Mutating a nanobody against a DUF2383 domain-containing protein

The target was a DUF2383 domain-containing protein from an unclassified Microbacterium.

Target sequence: MNAQPERDPAKQLVTAKMLVAMFEAQLTEYADMSDHDRENTERGQDLTQRLPGLHQGHTHWTQRVKDLEHHITHTTSDTA

Starting nanobody, numbered sequentially along the chain: QVQLVESGGGVVQTGDSLMLSCTVSGHTSSSPIVGWFRQTPRKQREFVAAISILVGITIYGNSVKGRFTVSRDNAKNMVYLRMNSLKPEDTAVYFCAVLNPSGTNILRSRGYAYWGQGTQVTVSS

Predicted complex (target, then binder):
């Protein structure tokens, strides 16, 4: 059995794009909350606690998309 | 090149469920992302949900999270939006769309290149 199949850059790229969108959605949700709701709701408290990780994840996956797009542009596939 | 046709809209009562279908035909990219949007008069199209056809990852808008589910049937070239616990606020024209192959703006309608004609969902109180 193959221990690990070759990774598909197209799958990697679409996954990265979806992850950027997931982080963007949570950051937007937090930004749209009032200060009162950030402090006094379960969801607001959760997003507040996770905020540094949300920013880090957004930055990481945004850069990953750029790197994958560069890789794909500079690595012509056989027929595509 | 890409054609999208929504179906399954109609008039239902508060609390009902409804499933919309989107047929995606034509030449898509190898990894299309399909989004659902909805629009009421006087408002911009609101993001509802999206799914990556290739890897099956989903994203939901906050107003529908927990009530709506997006899914796919790649053998039939179909994407579905199952809407549970419907409210009058869900009344809208629902559109499916395919993200521009070079685009990254999944949550905004302007990132989508191909659109269906829309299907009306009306939720009565």
């Amino acid at each position: 059995m193959n221990a690990q199949p070759e990774r598909d850059p197209a799958k990697q790229l679409v996954t990265a794009k979806m992850l950027v969108a997931m982080f963007e959605a949570q950051l937007t949700e937090y930004a749209d909350m009032s200060d009162h709701d950030r402090e006094n709701t379960e969801r607001g408290q959760d997003l507040t606690q996770r905020l540094p990780g949300l920013h880090q994840g957004h930055t990481h996956w945004t850069q990953r998309v750029k790197d994958l797009e560069h890789h794909i542009t500079h690595t012509t596939s056989d027929t595509a | 090149q890409v054609q999208l046709v929504e179906s399954g809209g109609g008039v239902v009562q508060t609390g009902d469920s409804l499933m919309l279908s989107c047929t995606v035909s034509g030449h898509t990219s190898s990894s299309p992302i399909v989004g659902w949007f909805r629009q009421t008069p006087r408002k911009q199209r609101e993001f509802v949900a999206a799914i990556s056809i290739l890897v099956g990852i989903t994203i939901y808008g906050n107003s529908v999270k927990g009530r709506f589910t997006v899914s796919r049937d790649n053998a039939k070239n179909m994407v579905y939006l199952r809407m549970n616990s419907l409210k009058p606020e869900d009344t809208a024209v629902y559109f499916c769309a395919v993200l521009n192959p070079s685009g990254t703006n999944i949550l905004r309608s302007r990132g989508y290149a191909y659109w269906g004609q829309g299907t009306q969902v009306t939720v009565s109180s």

Every structure and binding outcome described here came from computation, and none was measured.

In step 1, as a result of I51P and T58V in the nanobody's CDR2, much predicted affinity was lost. I51 had only grazed target M18, and T58 target M18 and M22, yet the variant could not be placed reliably. Such light contacts explain little, though proline may have distorted the backbone supporting the loop.

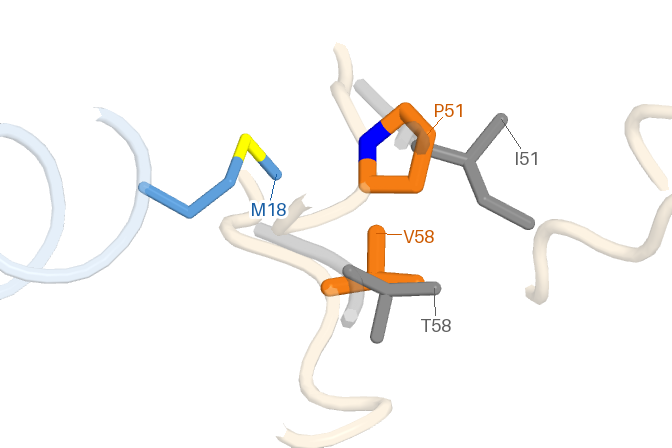
T58V and I51P near target M18, overlaid on the earlier pose, with old side chains gray, new ones orange and target residues blue. Throughout, dashed lines are the polar contacts of just the one model drawn; the text goes by what most predictions agree on, which may be fewer bonds.

Introduced into the running best, still the starting design, L54Y and G103F produced a large loss in predicted binding in step 2. L54 had rested against target A10, K11 and V14, while G103 in CDR3 made a backbone hydrogen bond to target K17. No dependable pose emerged, perhaps because one or both rings were hard to accommodate.

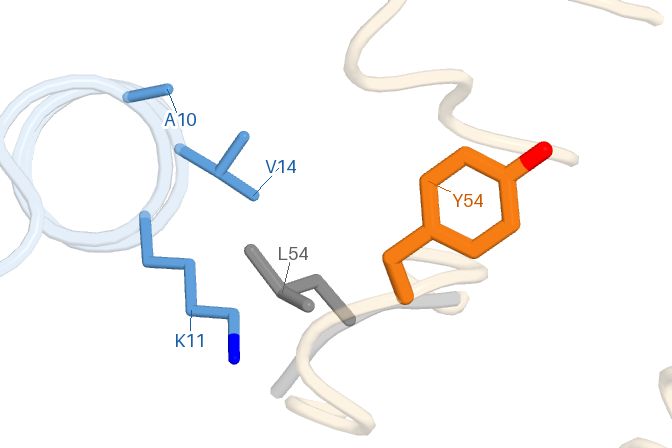
L54Y beside target A10, K11 and V14.

All told, the L54M and T104G variant of step 3 was predicted to bind far more weakly. T104 had leaned on target K17, and the new complex was too uncertain to interpret. Methionine kept position 54 hydrophobic, while glycine removed a contacting side chain and may have loosened CDR3, but their effects could not be separated.

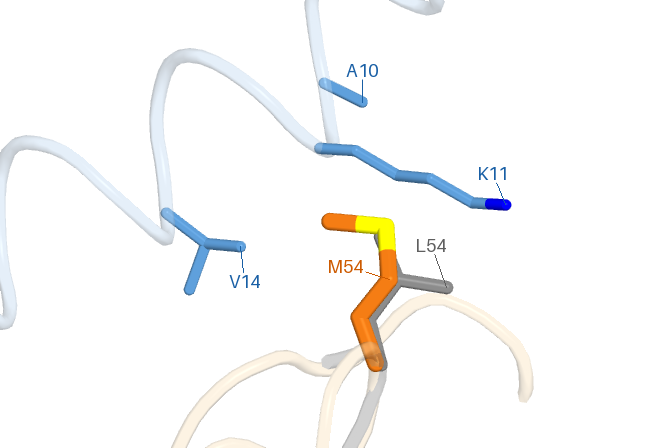
L54M overlaid on the earlier pose, with target A10, K11 and V14.

In step 4, T58L and T104Y cost a great deal of predicted affinity. Larger residues replaced one threonine at the fringe of target M18 and M22 and another against target K17, leaving no trustworthy placement. Threonine's branched side chain restricts the backbone, so either might have helped shape its loop.

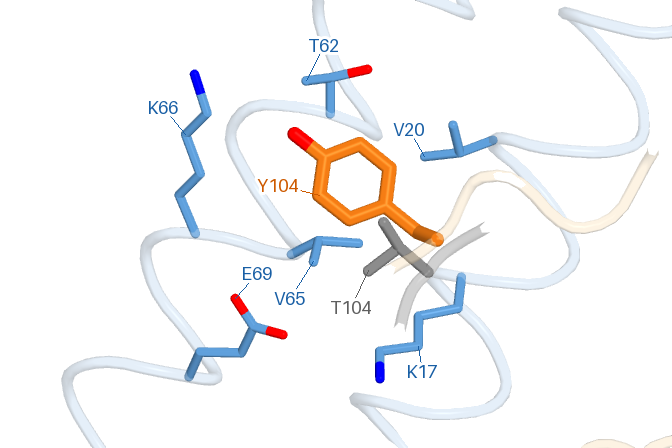
T104Y among target K17, V20, V65 and E69.

Added to the running best in step 5, S102Y and L107I lowered predicted binding. Position 102 skimmed target K17 and E69 both before and after. L107 had covered target A21, E24 and A25, whereas isoleucine kept only E24. Leucine branches farther from the backbone, which may help it reach the small alanines.

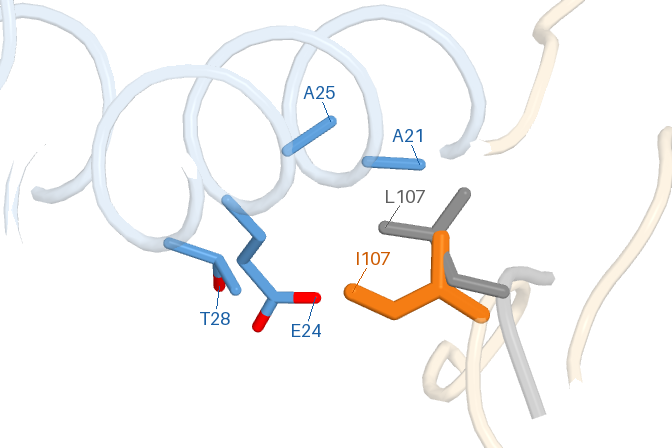
L107I beside target A21, E24, A25 and T28.

Overall, the L54F and I59L variant of step 6 was expected to bind more weakly. I59 had sat on a hydrophobic patch of target M18, A21 and M22, and L54 on target A10, K11 and V14. Both replacements were hydrophobic too, suggesting that shape mattered, although there was no reliable pose to show how.

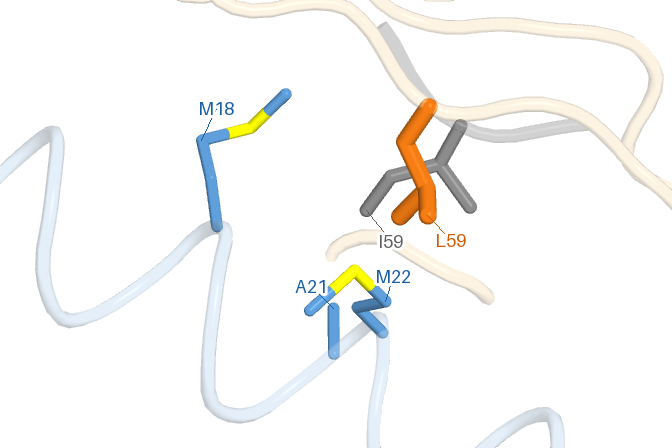
I59L beside target M18, A21 and M22.

With L54N and I106E in step 7, predicted affinity fell steeply. I106 had lain against target K17, M18 and A21, and the variant found no convincing position. Glutamate might seem a natural partner for lysine, but burying its charge beside methionine and alanine could be costly. Asparagine's share of the loss was unknown.

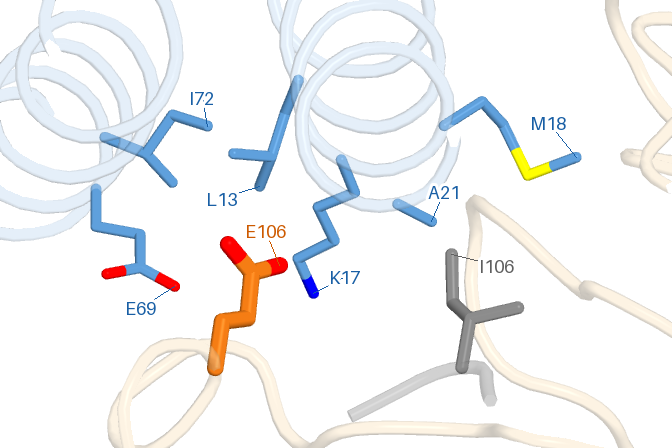
I106E overlaid on the earlier pose, near target K17, M18 and A21.

Placed in the running best in step 8, L54Q and G103Y produced a loss in modelled binding. Q54 kept target K11 but gave up A10 and V14. Y103 preserved the backbone hydrogen bond to target K17. Elsewhere, nanobody N105 gained a hydrogen bond to target E24, while T104 lost its contact with target K17. A new hydrogen bond thus did not guarantee a better design.

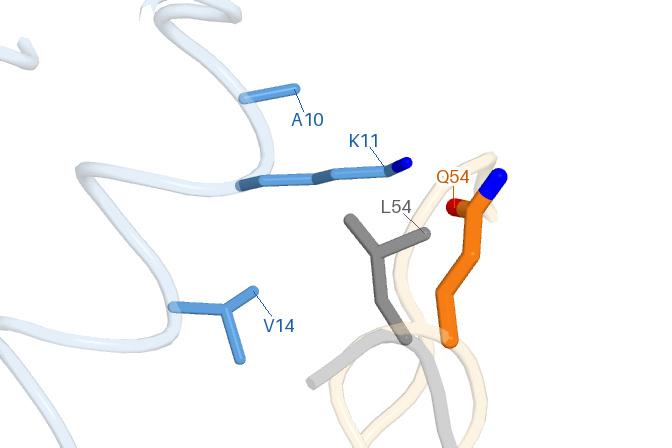
L54Q beside target A10, K11 and V14.

Taken as a whole, the T104E and I106W variant of step 9 was predicted to bind much more weakly. Both original residues had pressed against target K17, and no credible pose remained. Tryptophan may have been too large for the space beside target M18 and A21, and a potential charge pair between E104 and the lysine did not rescue the design.

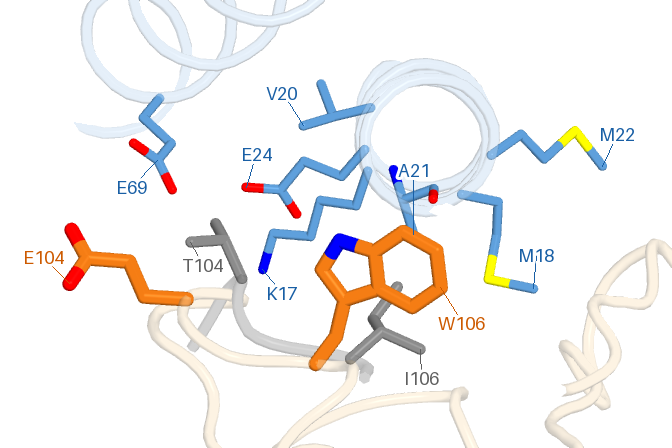
I106W and T104E overlaid on the earlier pose, near target K17, M18, A21 and E24.

As a result of S52N and G103T in step 10, computed affinity dropped sharply. S52 had touched target M18, and the G103 backbone had bonded to target K17. The variant's placement was uncertain, but asparagine could have crowded the methionine, or threonine's branching could have strained CDR3.

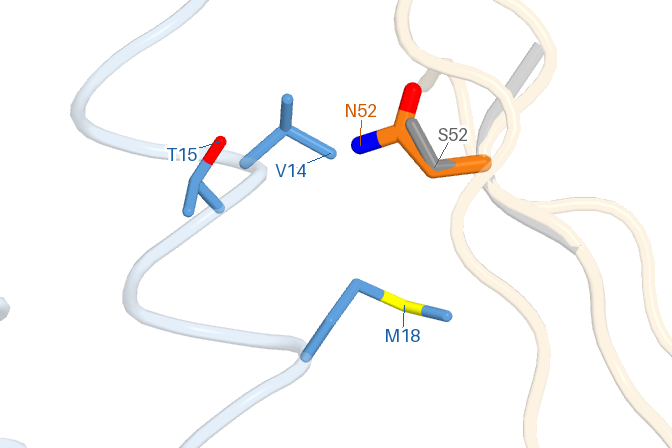
S52N overlaid on the earlier pose, with target V14, T15 and M18.

Introduced into the running best in step 11, I57L and G103S produced a gain in predicted binding. L57 lay against target T15 and M18, as isoleucine had, and S103 retained the backbone hydrogen bond to target K17. These unchanged partners did not explain the gain, though a closer fit or a steadier loop was possible. Both mutations were carried forward.

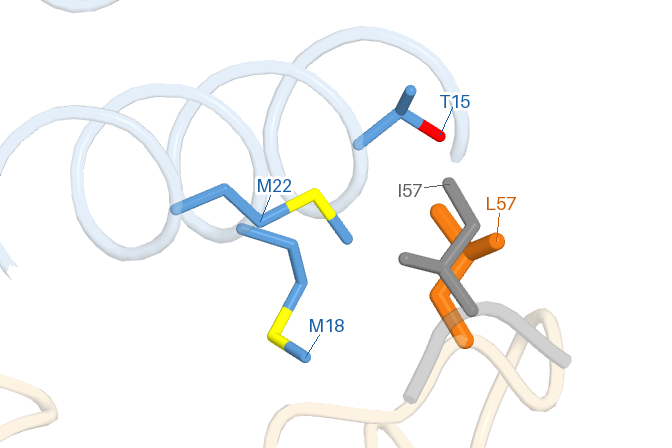
I57L beside target T15, M18 and M22.

All told, the S52V and T58D variant of step 12 was predicted to bind far more weakly than the new running best. There, S52 contacted target V14 and M18, while T58 brushed target M18 and M22. The variant had no dependable pose. Added bulk at 52 or a charge near the methionines might have been responsible.

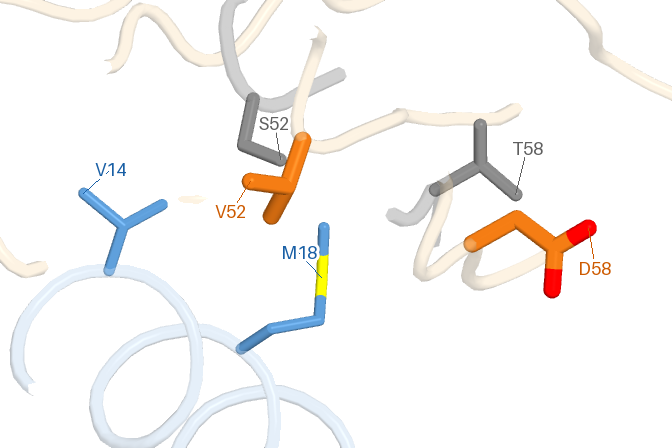
S52V and T58D near target V14 and M18.

With S31D and L54F in step 13, predicted affinity was essentially neither gained nor lost. In CDR1, D31 kept serine's contact with target V14 and added target K11. F54 only grazed that lysine, whereas leucine had engaged both it and target A10. Nanobody L57 picked up target M22, and V55 lost target V14. These shifts may have offset each other, and neither mutation was kept.

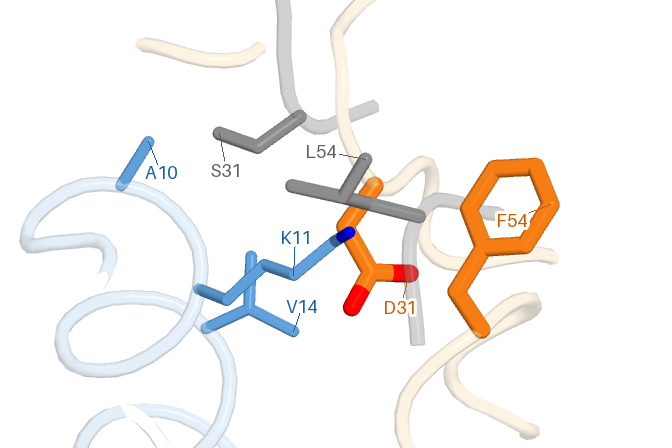
S31D and L54F near target A10, K11 and V14.

Brought into the running best in step 14, L54H and L107P caused a large loss in expected binding. The leucines had met target A10 and K11 at one end of the site and A21, E24 and A25 at the other. The variant could not be positioned with confidence. Proline may have shortened the reach of position 107 or bent CDR3, and histidine may also have contributed.

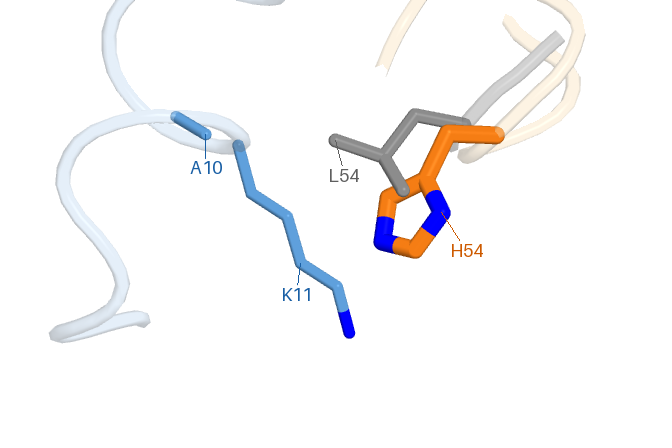
L54H overlaid on the earlier pose, with target A10 and K11.

Altogether, the A50W and I106E variant of step 15 was modelled as binding much more weakly. A50 had scarcely reached target M18, while I106 had covered target K17, M18 and A21. Glutamate at 106 again accompanied an unreliable pose, consistent with a penalty for buried charge, although tryptophan at 50 could itself have crowded the interface.

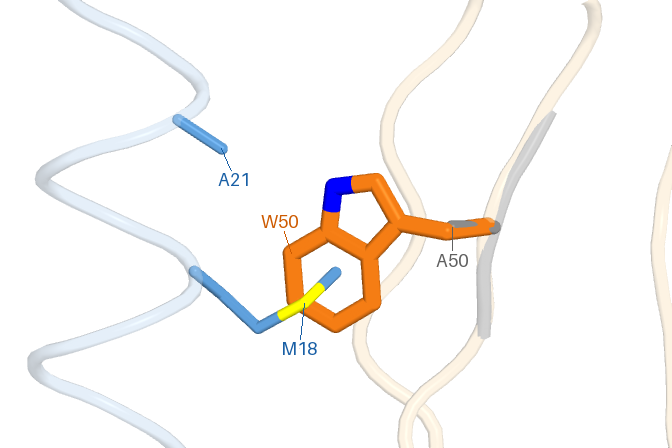
A50W overlaid on the earlier pose, with target M18 and A21.

Through S52K and L54D in step 16, much predicted affinity was lost. Serine had fitted against target V14 and M18, and leucine against target A10 and K11. No clear pose survived. A long, charged lysine probably suited serine's hydrophobic surroundings poorly, and any attraction between D54 and target K11 was insufficient.

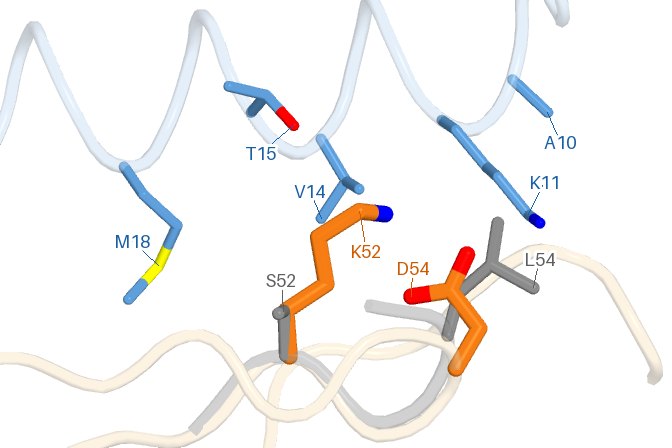
S52K and L54D overlaid on the earlier pose, near target A10, K11, V14 and M18.

Made in the running best in step 17, S31F and I33A greatly reduced predicted binding. The nanobody adopted a different pose. S31 had touched target V14, but F31 found no consistent partner. I33 had spanned target V14, K17 and M18, whereas A33 merely skimmed M18. Trimming isoleucine may have removed a central support, though phenylalanine could also have driven the shift.

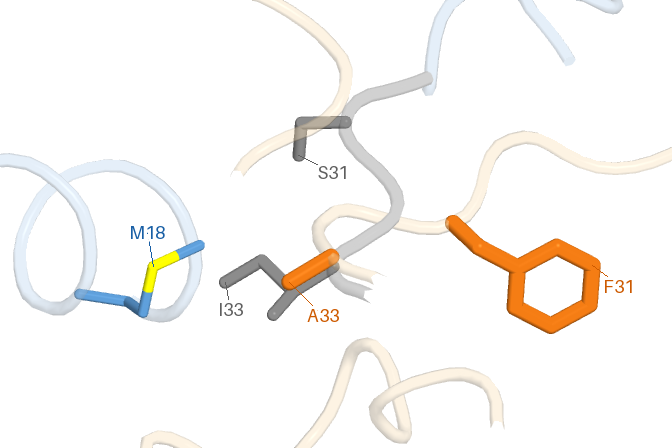
I33A and S31F near target M18, with the old binder overlaid on the new pose.

All told, the L54Q and I106V variant of step 18 was predicted to bind more strongly. Q54 kept target K11 and released A10, while V106 kept target K17 and A21 and released M18. Lost contacts alone did not explain the gain. Valine may have fitted more comfortably while remaining hydrophobic, and glutamine may have suited the site's edge. L54Q had also appeared in step 8, where predicted binding fell, a reminder that a pair's outcome cannot be assigned to one member. Both mutations were kept.

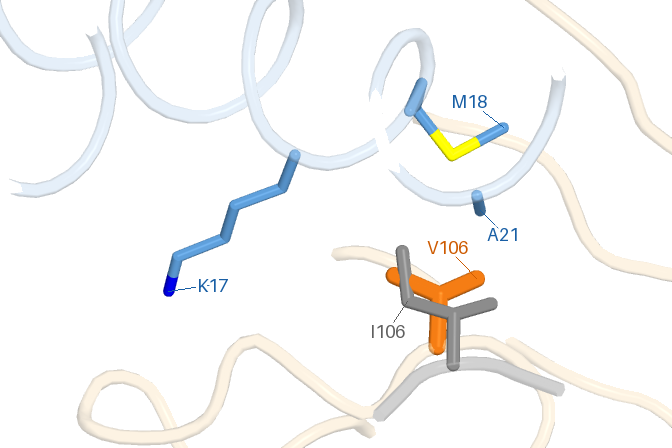
I106V beside target K17, M18 and A21.

The overall best design carried L54Q, I57L, G103S and I106V. It was predicted to bind far better than the start, with moderate confidence in its modelled interface.

Final sequence: QVQLVESGGGVVQTGDSLMLSCTVSGHTSSSPIVGWFRQTPRKQREFVAAISIQVGLTIYGNSVKGRFTVSRDNAKNMVYLRMNSLKPEDTAVYFCAVLNPSSTNVLRSRGYAYWGQGTQVTVSS

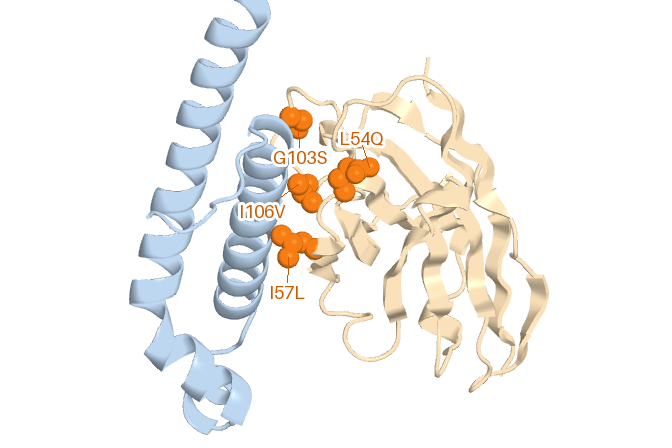
The whole final complex, with the target pale blue, the nanobody pale orange and the side chains changed from the start as orange spheres.

The predictions favor a binder that covers the target's helical surface around V14, M18, A21 and M22 with medium-sized aliphatic side chains. Nanobody I33, L57 and I59 surrounded target M18, while V106 and L107 met target A21. Target K17 took backbone hydrogen bonds from P101 and S103, with T104 and V106 alongside. Polar residues fitted toward the edges, where Q54 met target K11 and R108 formed a salt bridge with target E24.

They also favor keeping a small serine at nanobody position 52, threonines at 58 and 104, and leucine at 107. The changes to avoid appear to be charge or extra bulk at 52 and 106, a large ring at 50, proline at 51 or 107, and a shortened side chain at 33. Because every mutation came with a partner, these preferences for individual positions remain inferences.